The site on this helix-turn-helix protein from Chitinophagaceae posed a mixed chemical problem. Acidic side chains, costly to strip of water without a polar partner, lay among nonpolar groups and exposed backbone. An antibody Fv had to accommodate all of these across a surface of helices and loops. Structures were modelled, and computation alone decided whether a change strengthened, weakened or maintained binding.

Target sequence: MAKSDKQPTVKQLSDSDIDQIFSRIGKILKEKRKQMDISLDDLAYESGVSRSTLTRMLDGEDVNVRNLLKVVYSLNLSIDQVISFKK

Starting Fv: VH: QVQLQESGPGLVKPSETLSLTCTVSGGSGILRFQPWGWIRQPPGKGLEWIGSISRSGSTNYNPSLKSRVTISVDTSKNQFSLKMNSMTAADTAVYYCARLSRVLIGDDIRYPLGYIAYWGQGTLVTVSS VL: QSALTQPPSVSGAPGQRVAISCTGSSANIGGGNPVHWYQQLPRTAPKLLIYGSNKRASGVPDRFSGSQSGTSASLVITGLQPEDEADYFCQSTDSSGRALVFGTGTKVTVL

Predicted structure:
């Protein structure tokens, strides 16, 4: 039997992997907002991101990177504290 | 919980400058997100807003007091301050520092409408010759 | 100019309902600006009671409720209790959204 037939498979992010990453982002942001004792309206004002977009982001929905950057910056976090590809 | 404590002189002579400091403890600390403000209450009377300062250092003052009021912040000490020039007997009041919060109308983030989430304990300032 | 008008006093017996009006103009409450309420117990600092017109602050009993319509707002206390004897102030903002506007204050007396 030829043991040499196994080939490396290129690993790609699945939709499920991406969904889990957004879920973790939402959790981290939600916990930080609670820790800072700030309301959703205060975060919306300070970040320049609408309350509705914030709600979606904190619930782990897909939002654009521009809005994510604004919120992460406003919460005094760095991107590497929020986005991780670890499983 | 957030705690606010006013400090400064209880007695000020007419024409002199009042200087008060608010020390913030608990919570996430001063200047992260919330605007901070000053309110006063003459004995037995109502409340008057003096002004506020945002985390960026932007100030908003009561127009009737603007010419003689300065609010400033010291992030290293978790403190913000009120200076009021040219004090008169009419300025005798209890002075409160405050943490403000916002309530937005829908998704409109312009000119947010504010309320006072936490009040300091108050300090009486008497202006007397 | 822009102070919100409240009745100077209201009274009620324990268990009764009292209502405190807060009347502004098109420049504040009538423009849709939310109304907030503060309770000031004797010789103490005010504390937040109602914000955003009808939301109770943490720890505030549900016998306190707020509403807003037109150029006016109302604070209602049901089941009035002796500890509710205090001064009550409404607050909104001016048309610029940058200045706080307080009501004239209402003393609630429990008979």
């Amino acid at each position: 039997m030829a043991k040499s037939d196994k080939q490396p498979t290129v690993k790609q992010l699945s939709d499920s992997d991406i969904d889990q990453i957004f879920s973790r982002i939402g959790k981290i942001l939600k916990e930080k907002r609670k820790q800072m004792d700030i309301s959703l309206d205060d975060l919306a004002y300070e970040s320049g991101v609408s309350r509705s977009t914030l709600t979606r982001m904190l619930d782990g929905e897909d939002v654009n990177v521009r809005n994510l950057l604004k919120v992460v910056y406003s919460l005094n976090l760095s991107i590497d504290q929020v986005i991780s590809f670890k499983k | 919980q957030v705690q606010l404590q006013e400090s400064g002189p209880g007695l000020v002579k007419p024409s002199e400058t009042l200087s008060l400091t608010c020390t913030v403890s608990g919570g996430s600390g001063i200047l992260r997100f919330q605007p901070w403000g000053w309110i006063r209450q003459p004995p037995g009377k109502g409340l008057e807003w003096i002004g506020s300062i945002s985390r960026s250092g932007s100030t908003n003052y009561n127009p009737s007091l603007k010419s003689r009021v300065t609010i400033s912040v010291d992030t290293s000490k978790n403190q913000f301050s009120l200076k009021m020039n040219s004090m008169t007997a009419a300025d005798t009041a209890v002075y409160y520092c405050a943490r403000l919060s916002r309530v937005l109308i829908g998704d409109d983030i312009r000119y947010p409408l504010g309320y006072i989430a936490y009040w300091g304990q108050g300090t009486l300032v008497t202006v007397s010759s | 100019q822009s102070a919100l008008t409240q009745p100077p006093s209201v009274s009620g017996a324990p268990g009764q309902r009292v209502a405190i009006s807060c009347t502004g103009s098109s420049a504040n409450i009538g423009g849709g600006n939310p109304v907030h309420w503060y309770q000031q117990l004797p010789r103490t600092a005010p504390k937040l009671l109602i914000y955003g017109s009808n939301k109770r602050a943490s720890g505030v009993p549900d016998r306190f409720s707020g509403s807003q319509s037109g150029t006016s707002a109302s604070l209602v206390i049901t089941g009035l209790q002796p500890e509710d004897e205090a001064d009550y102030f409404c607050q909104s903002t001016d048309s610029s959204g940058r200045a706080l506007v307080f009501g004239t204050g209402t003393k609630v007396t429990v008979l």

Numbering is sequential along each chain, not by an antibody convention. In the starting model, heavy CDR-H1 lay over target M36 and I38, heavy R55 of CDR-H2 paired with target E46, and CDR-H3 stretched from target D37 to S52. Each step was compared with the reference, the best design so far, initially this Fv.

## Step 1

Heavy R99G with heavy R102L ranked far lower. Within CDR-H3, heavy R99 had formed a salt bridge with target D37, and heavy R102 with target D42 and E46. The variant could not be placed reliably, plausibly because neither replacement could pair with an acid.

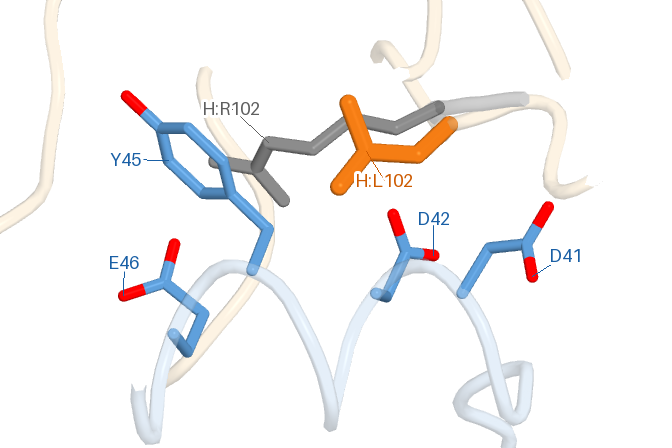
Heavy R102L is overlaid on the earlier pose near target D41, D42, Y45 and E46, with the old side chain gray, the new orange and the target blue. In every panel, a dashed line is a polar contact in that particular model; the text counts only contacts that most of the models share.

## Step 2

With heavy R102Y and heavy G106E, predicted binding was essentially unchanged. The tyrosine gave up the salt bridges but kept the backbone hydrogen bond to target D42 and the packing against Y45. Heavy position 106 lost its backbone bond to target R51. Gains elsewhere, including a hydrogen bond from heavy R32 to target N76, may have offset the losses. The starting Fv remained the reference.

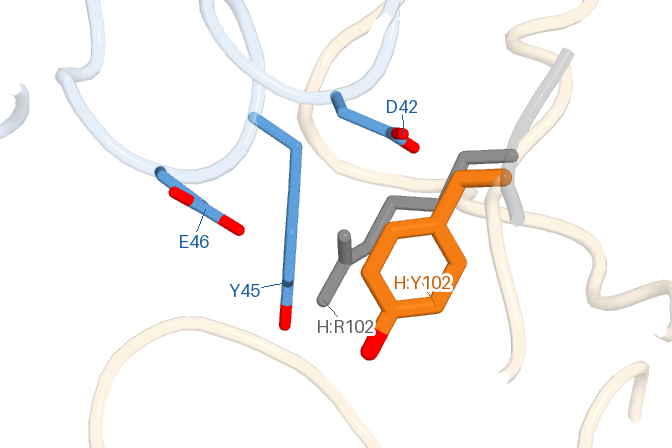
Heavy R102Y is shown with target D42, Y45 and E46.

## Step 3

Heavy R55Y and heavy R102E together were predicted to weaken binding greatly. Both arginines had paired with target E46, and the new glutamate would have faced that acid and D42. Repulsion was a reasonable suspect, although no dependable pose emerged to show it.

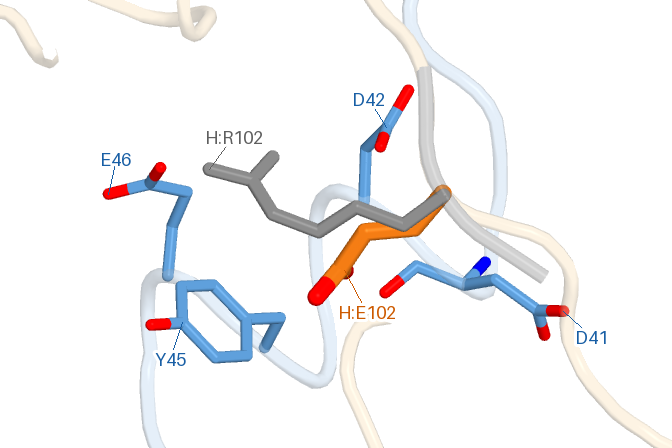
Heavy R102E is overlaid on the earlier pose beside target D41, D42, Y45 and E46.

## Step 4

The pairing of heavy L104F with heavy P112Y ranked worse. In CDR-H3, the leucine had rested against target D41 and the proline against target Y45. The variant's placement was uncertain. Larger rings may have crowded this helix face, or losing proline may have loosened the loop.

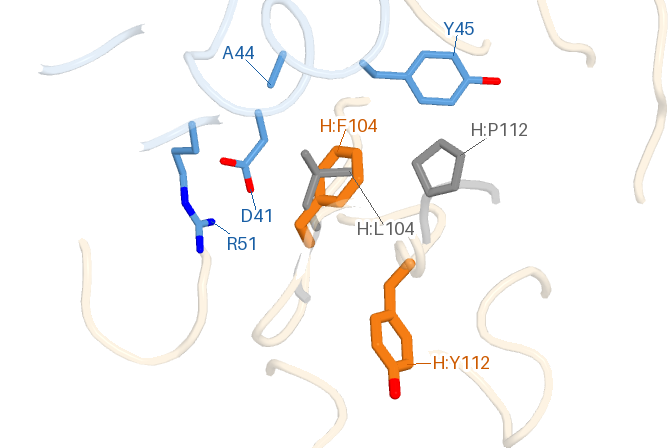
Heavy L104F and P112Y appear with target D41, A44, Y45 and R51.

## Step 5

Predicted binding was much weaker with heavy R32K and heavy V103A. Heavy R32 in CDR-H1 had only grazed target M36 and N76, as heavy V103 in CDR-H3 had grazed target D41. Such marginal contacts did not explain the result, or the absence of a reliable pose.

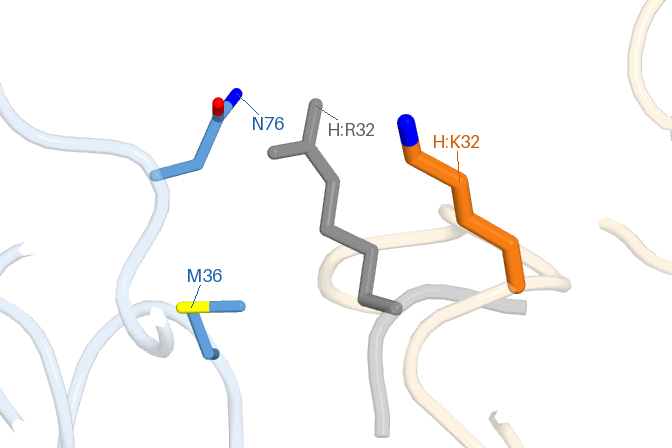
Heavy R32K is overlaid on the earlier pose next to target M36 and N76.

## Step 6

Heavy R99S plus heavy L104P ranked far worse. Serine could not replace the salt bridge to target D37. Proline, lacking an amide hydrogen, might have disrupted the backbone bond from heavy L104 to target D41. The modelled complex was too uncertain to confirm either explanation.

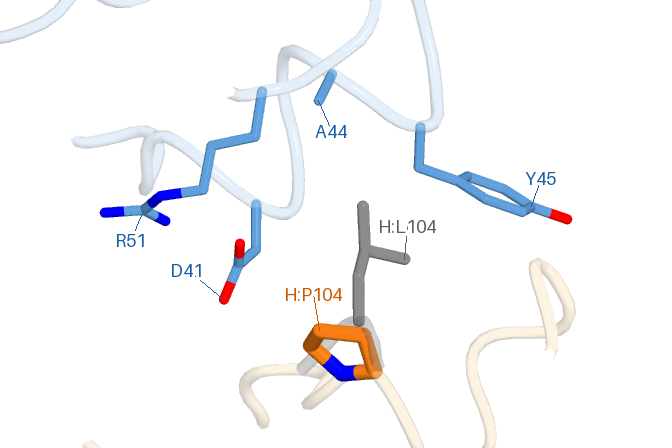
Heavy L104P is drawn with target D41, A44, Y45 and R51.

## Step 7

Introducing heavy F33K and heavy G106Y sharply reduced predicted binding, and the pose became unreliable. The phenylalanine in CDR-H1 had nestled among target M36, I38, L43, E46 and S74, a largely nonpolar pocket likely to disfavor a charge. Tyrosine also added bulk where the glycine backbone had bonded to target R51.

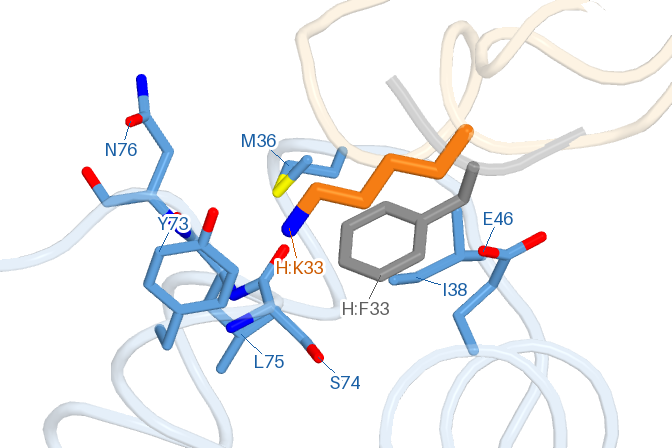
Heavy F33K is overlaid on the earlier pose among target M36, I38, E46, Y73, S74, L75 and N76.

## Step 8

A variant carrying heavy F33D and heavy L104F ranked much lower. No trustworthy pose was found, but aspartate would have left the ring's pocket underfilled and brought negative charge near target E46. The phenylalanine beside target D41 may have added to the penalty.

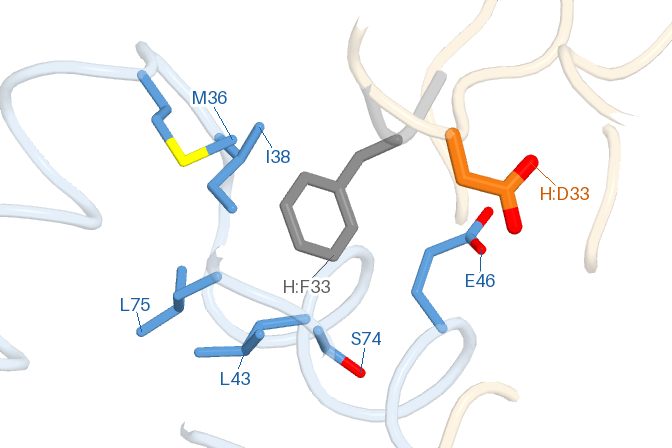
Heavy F33D is overlaid on the earlier pose among target M36, I38, L43, E46, S74 and L75.

## Step 9

For heavy F33Q with heavy R99A, predicted binding was greatly reduced. Though neutral, glutamine offered no aromatic face to target M36 and I38, and alanine left target D37 without its charged partner. Either loss could have explained the poorly defined complex.

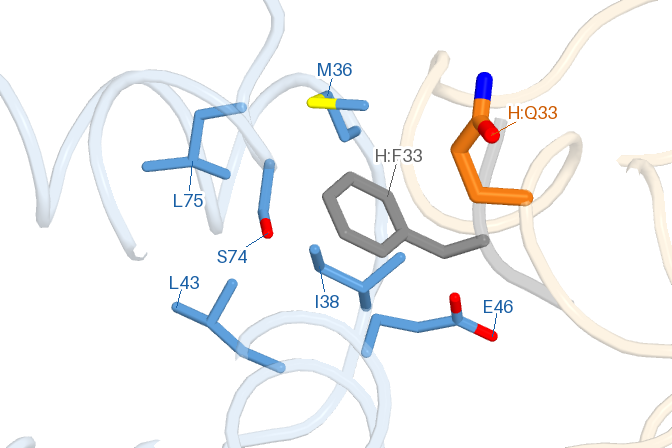
Heavy F33Q is overlaid on the earlier pose with target M36, I38, L43, E46, S74 and L75.

## Step 10

Heavy I109L and light R98K together ranked higher. The leucine in CDR-H3 covered target A44 and G48 as isoleucine had, while light position 98 in CDR-L3 made no lasting contact before or after. Leucine's branching may have suited these small residues, but the contacts did not explain the gain. Both changes entered the reference.

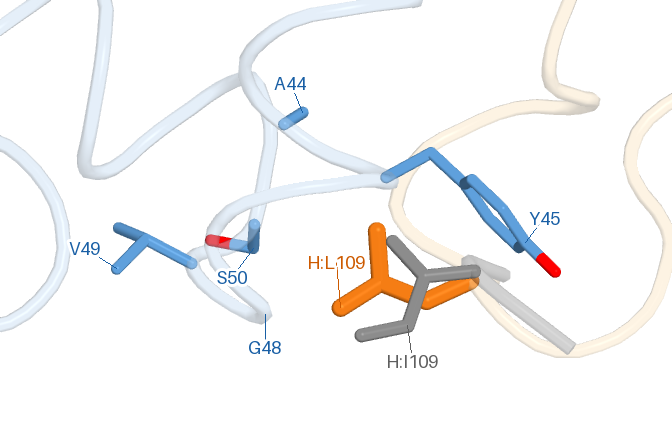
Heavy I109L is shown with target A44, Y45, G48, V49 and S50.

## Step 11

Predicted binding became far weaker with heavy R102K and heavy G106Q, and docking was uncertain. Lysine kept the charge facing target D42 and E46 but lacked a flat group to lay against Y45. Glutamine may also have strained the loop where glycine had bonded to target R51.

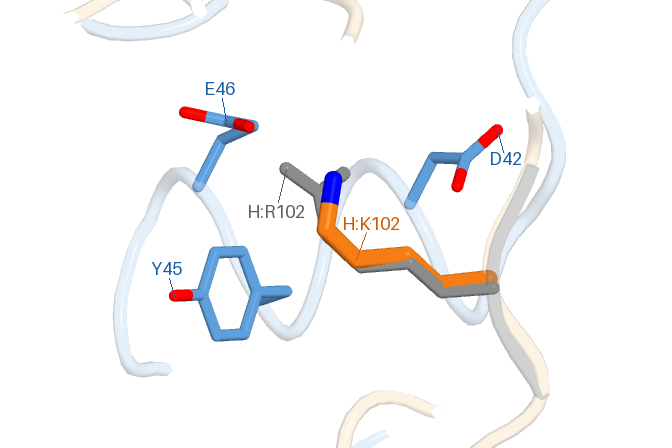
Heavy R102K appears beside target D42, Y45 and E46.

## Step 12

Combining heavy R102Q with heavy D107P gave a design that ranked far lower. Glutamine could not form the salt bridges to target D42 and E46. Proline removed a carboxylate that had lain against target S50 and hydrogen-bonded to S52, and may have reshaped CDR-H3. No credible pose remained to inspect.

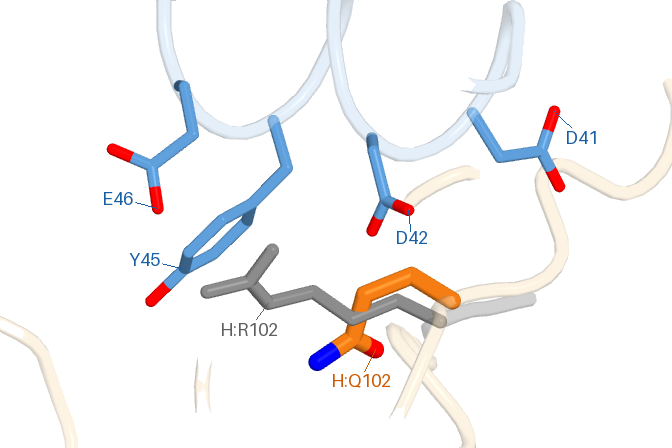
Heavy R102Q is overlaid on the earlier pose near target D41, D42, Y45 and E46.

## Step 13

Heavy Q34H with heavy V103Y was predicted to strengthen binding. In the reference, heavy Q34 of CDR-H1 merely brushed target D37, I38 and D42. Histidine hydrogen-bonded to the backbone of target M36 and D37 and leaned on I38, whereas heavy Y103, like the valine, scarcely reached target D41.

Heavy F33 traded target E46 and S74 for L75 and N76, heavy R55 gained a bond to the target S74 backbone, and heavy R99 lost its bond to the target D37 backbone. The polar histidine ring seemed the likelier contributor, though it was not tested alone. Both changes were carried forward.

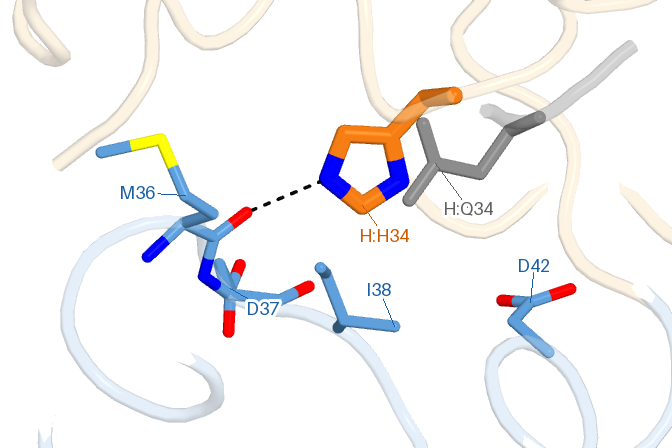
Heavy Q34H is drawn with target M36, D37, I38 and D42.

## Step 14

Heavy S101T alongside heavy R102P ranked much worse. Both positions had hydrogen-bonded to target D42, the latter through its backbone. Proline could not donate such a bond, and threonine's methyl may have crowded the site. These remained inferences, since the pose was unresolved.

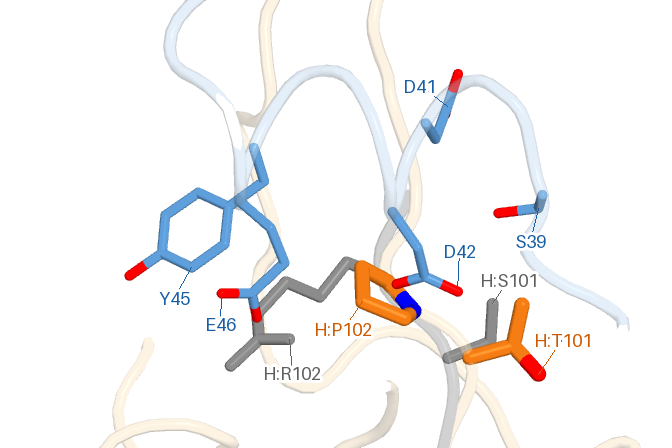
Heavy R102P and S101T are overlaid on the earlier pose by target S39, D41, D42, Y45 and E46.

## Step 15

With heavy I30A and heavy R102L, predicted binding was far weaker. Leucine retained the backbone bond to target D42 and contact with Y45, but lost the salt bridge to E46. In CDR-H1, alanine lost the isoleucine's contact with target M36, and heavy F33 slipped off target I38 and L75. Eroded nonpolar packing may have mattered as much as the missing charge.

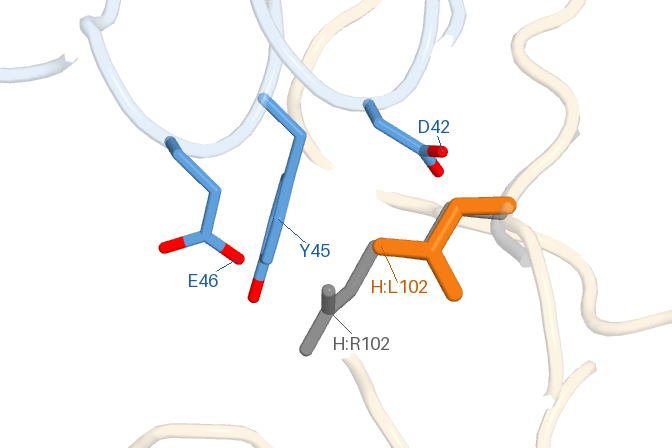
Heavy R102L is shown against target D42, Y45 and E46.

## Step 16

Heavy R102Y with heavy Y111R improved predicted binding. Tyrosine kept the backbone bond to target D42 and packing against Y45 while surrendering the E46 salt bridge. Heavy position 111 in CDR-H3 had no persistent contact in either form, so no new contact explained the gain. The relocated positive charge may have complemented the acidic site from a distance. This pair joined the reference.

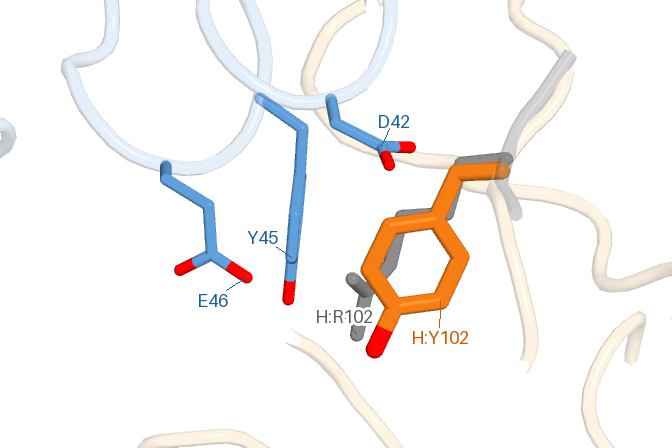
Heavy R102Y appears with target D42, Y45 and E46.

## Step 17

The variant with heavy R99D and heavy Y102R ranked far worse. The restored arginine paired with target D42 and E46, but the aspartate lost contact with target D37. The pose shifted, pulling heavy I30 off target M36 and heavy F33 off target L75 and N76. Because arginine had been tolerated at heavy position 102, charge reversal opposite target D37 was the likelier cause.

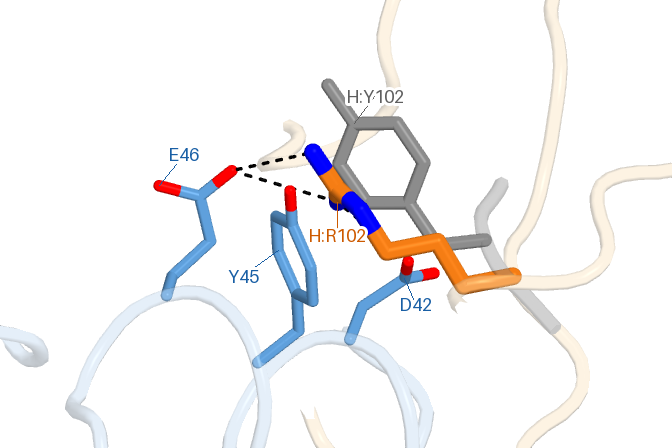
Heavy Y102R is drawn beside target D42, Y45 and E46.

## What the predictions favored

The best design came from step 16 and ranked far higher than the start, with a confidently modelled interface. It carried heavy Q34H, R102Y, V103Y, I109L and Y111R, plus light R98K.

Final Fv: VH: QVQLQESGPGLVKPSETLSLTCTVSGGSGILRFHPWGWIRQPPGKGLEWIGSISRSGSTNYNPSLKSRVTISVDTSKNQFSLKMNSMTAADTAVYYCARLSYYLIGDDLRRPLGYIAYWGQGTLVTVSS VL: QSALTQPPSVSGAPGQRVAISCTGSSANIGGGNPVHWYQQLPRTAPKLLIYGSNKRASGVPDRFSGSQSGTSASLVITGLQPEDEADYFCQSTDSSGKALVFGTGTKVTVL

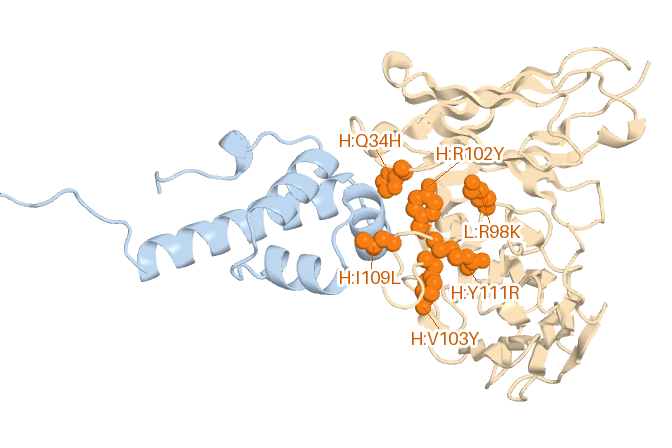
The final complex shows the target in pale blue, the binder in pale orange and side chains differing from the start as orange spheres.

Changes came in pairs, so individual preferences remained inferences. The predictions favored nonpolar cover for target M36 and I38, supplied by heavy I30 and F33, with heavy H34 bonding to the adjacent backbone. They favored arginine at heavy 99 facing target D37, and retained heavy R55 beside target E46.

Along CDR-H3, target D41 and D42 took hydrogen bonds from heavy S101 and the backbone of heavy 102 and 104. Heavy 102 did best with a flat group, tyrosine or arginine, against target Y45, and its charge appeared dispensable. Heavy L104, L109 and P112 gave compact nonpolar packing from target D41 to V49, and heavy D107 met the target R51 backbone.

The predictions argued against polar or charged replacements for heavy F33, loss of heavy R99, acids facing target acids, bulky rings at heavy 104 and 112, and new prolines where CDR-H3 made hydrogen bonds.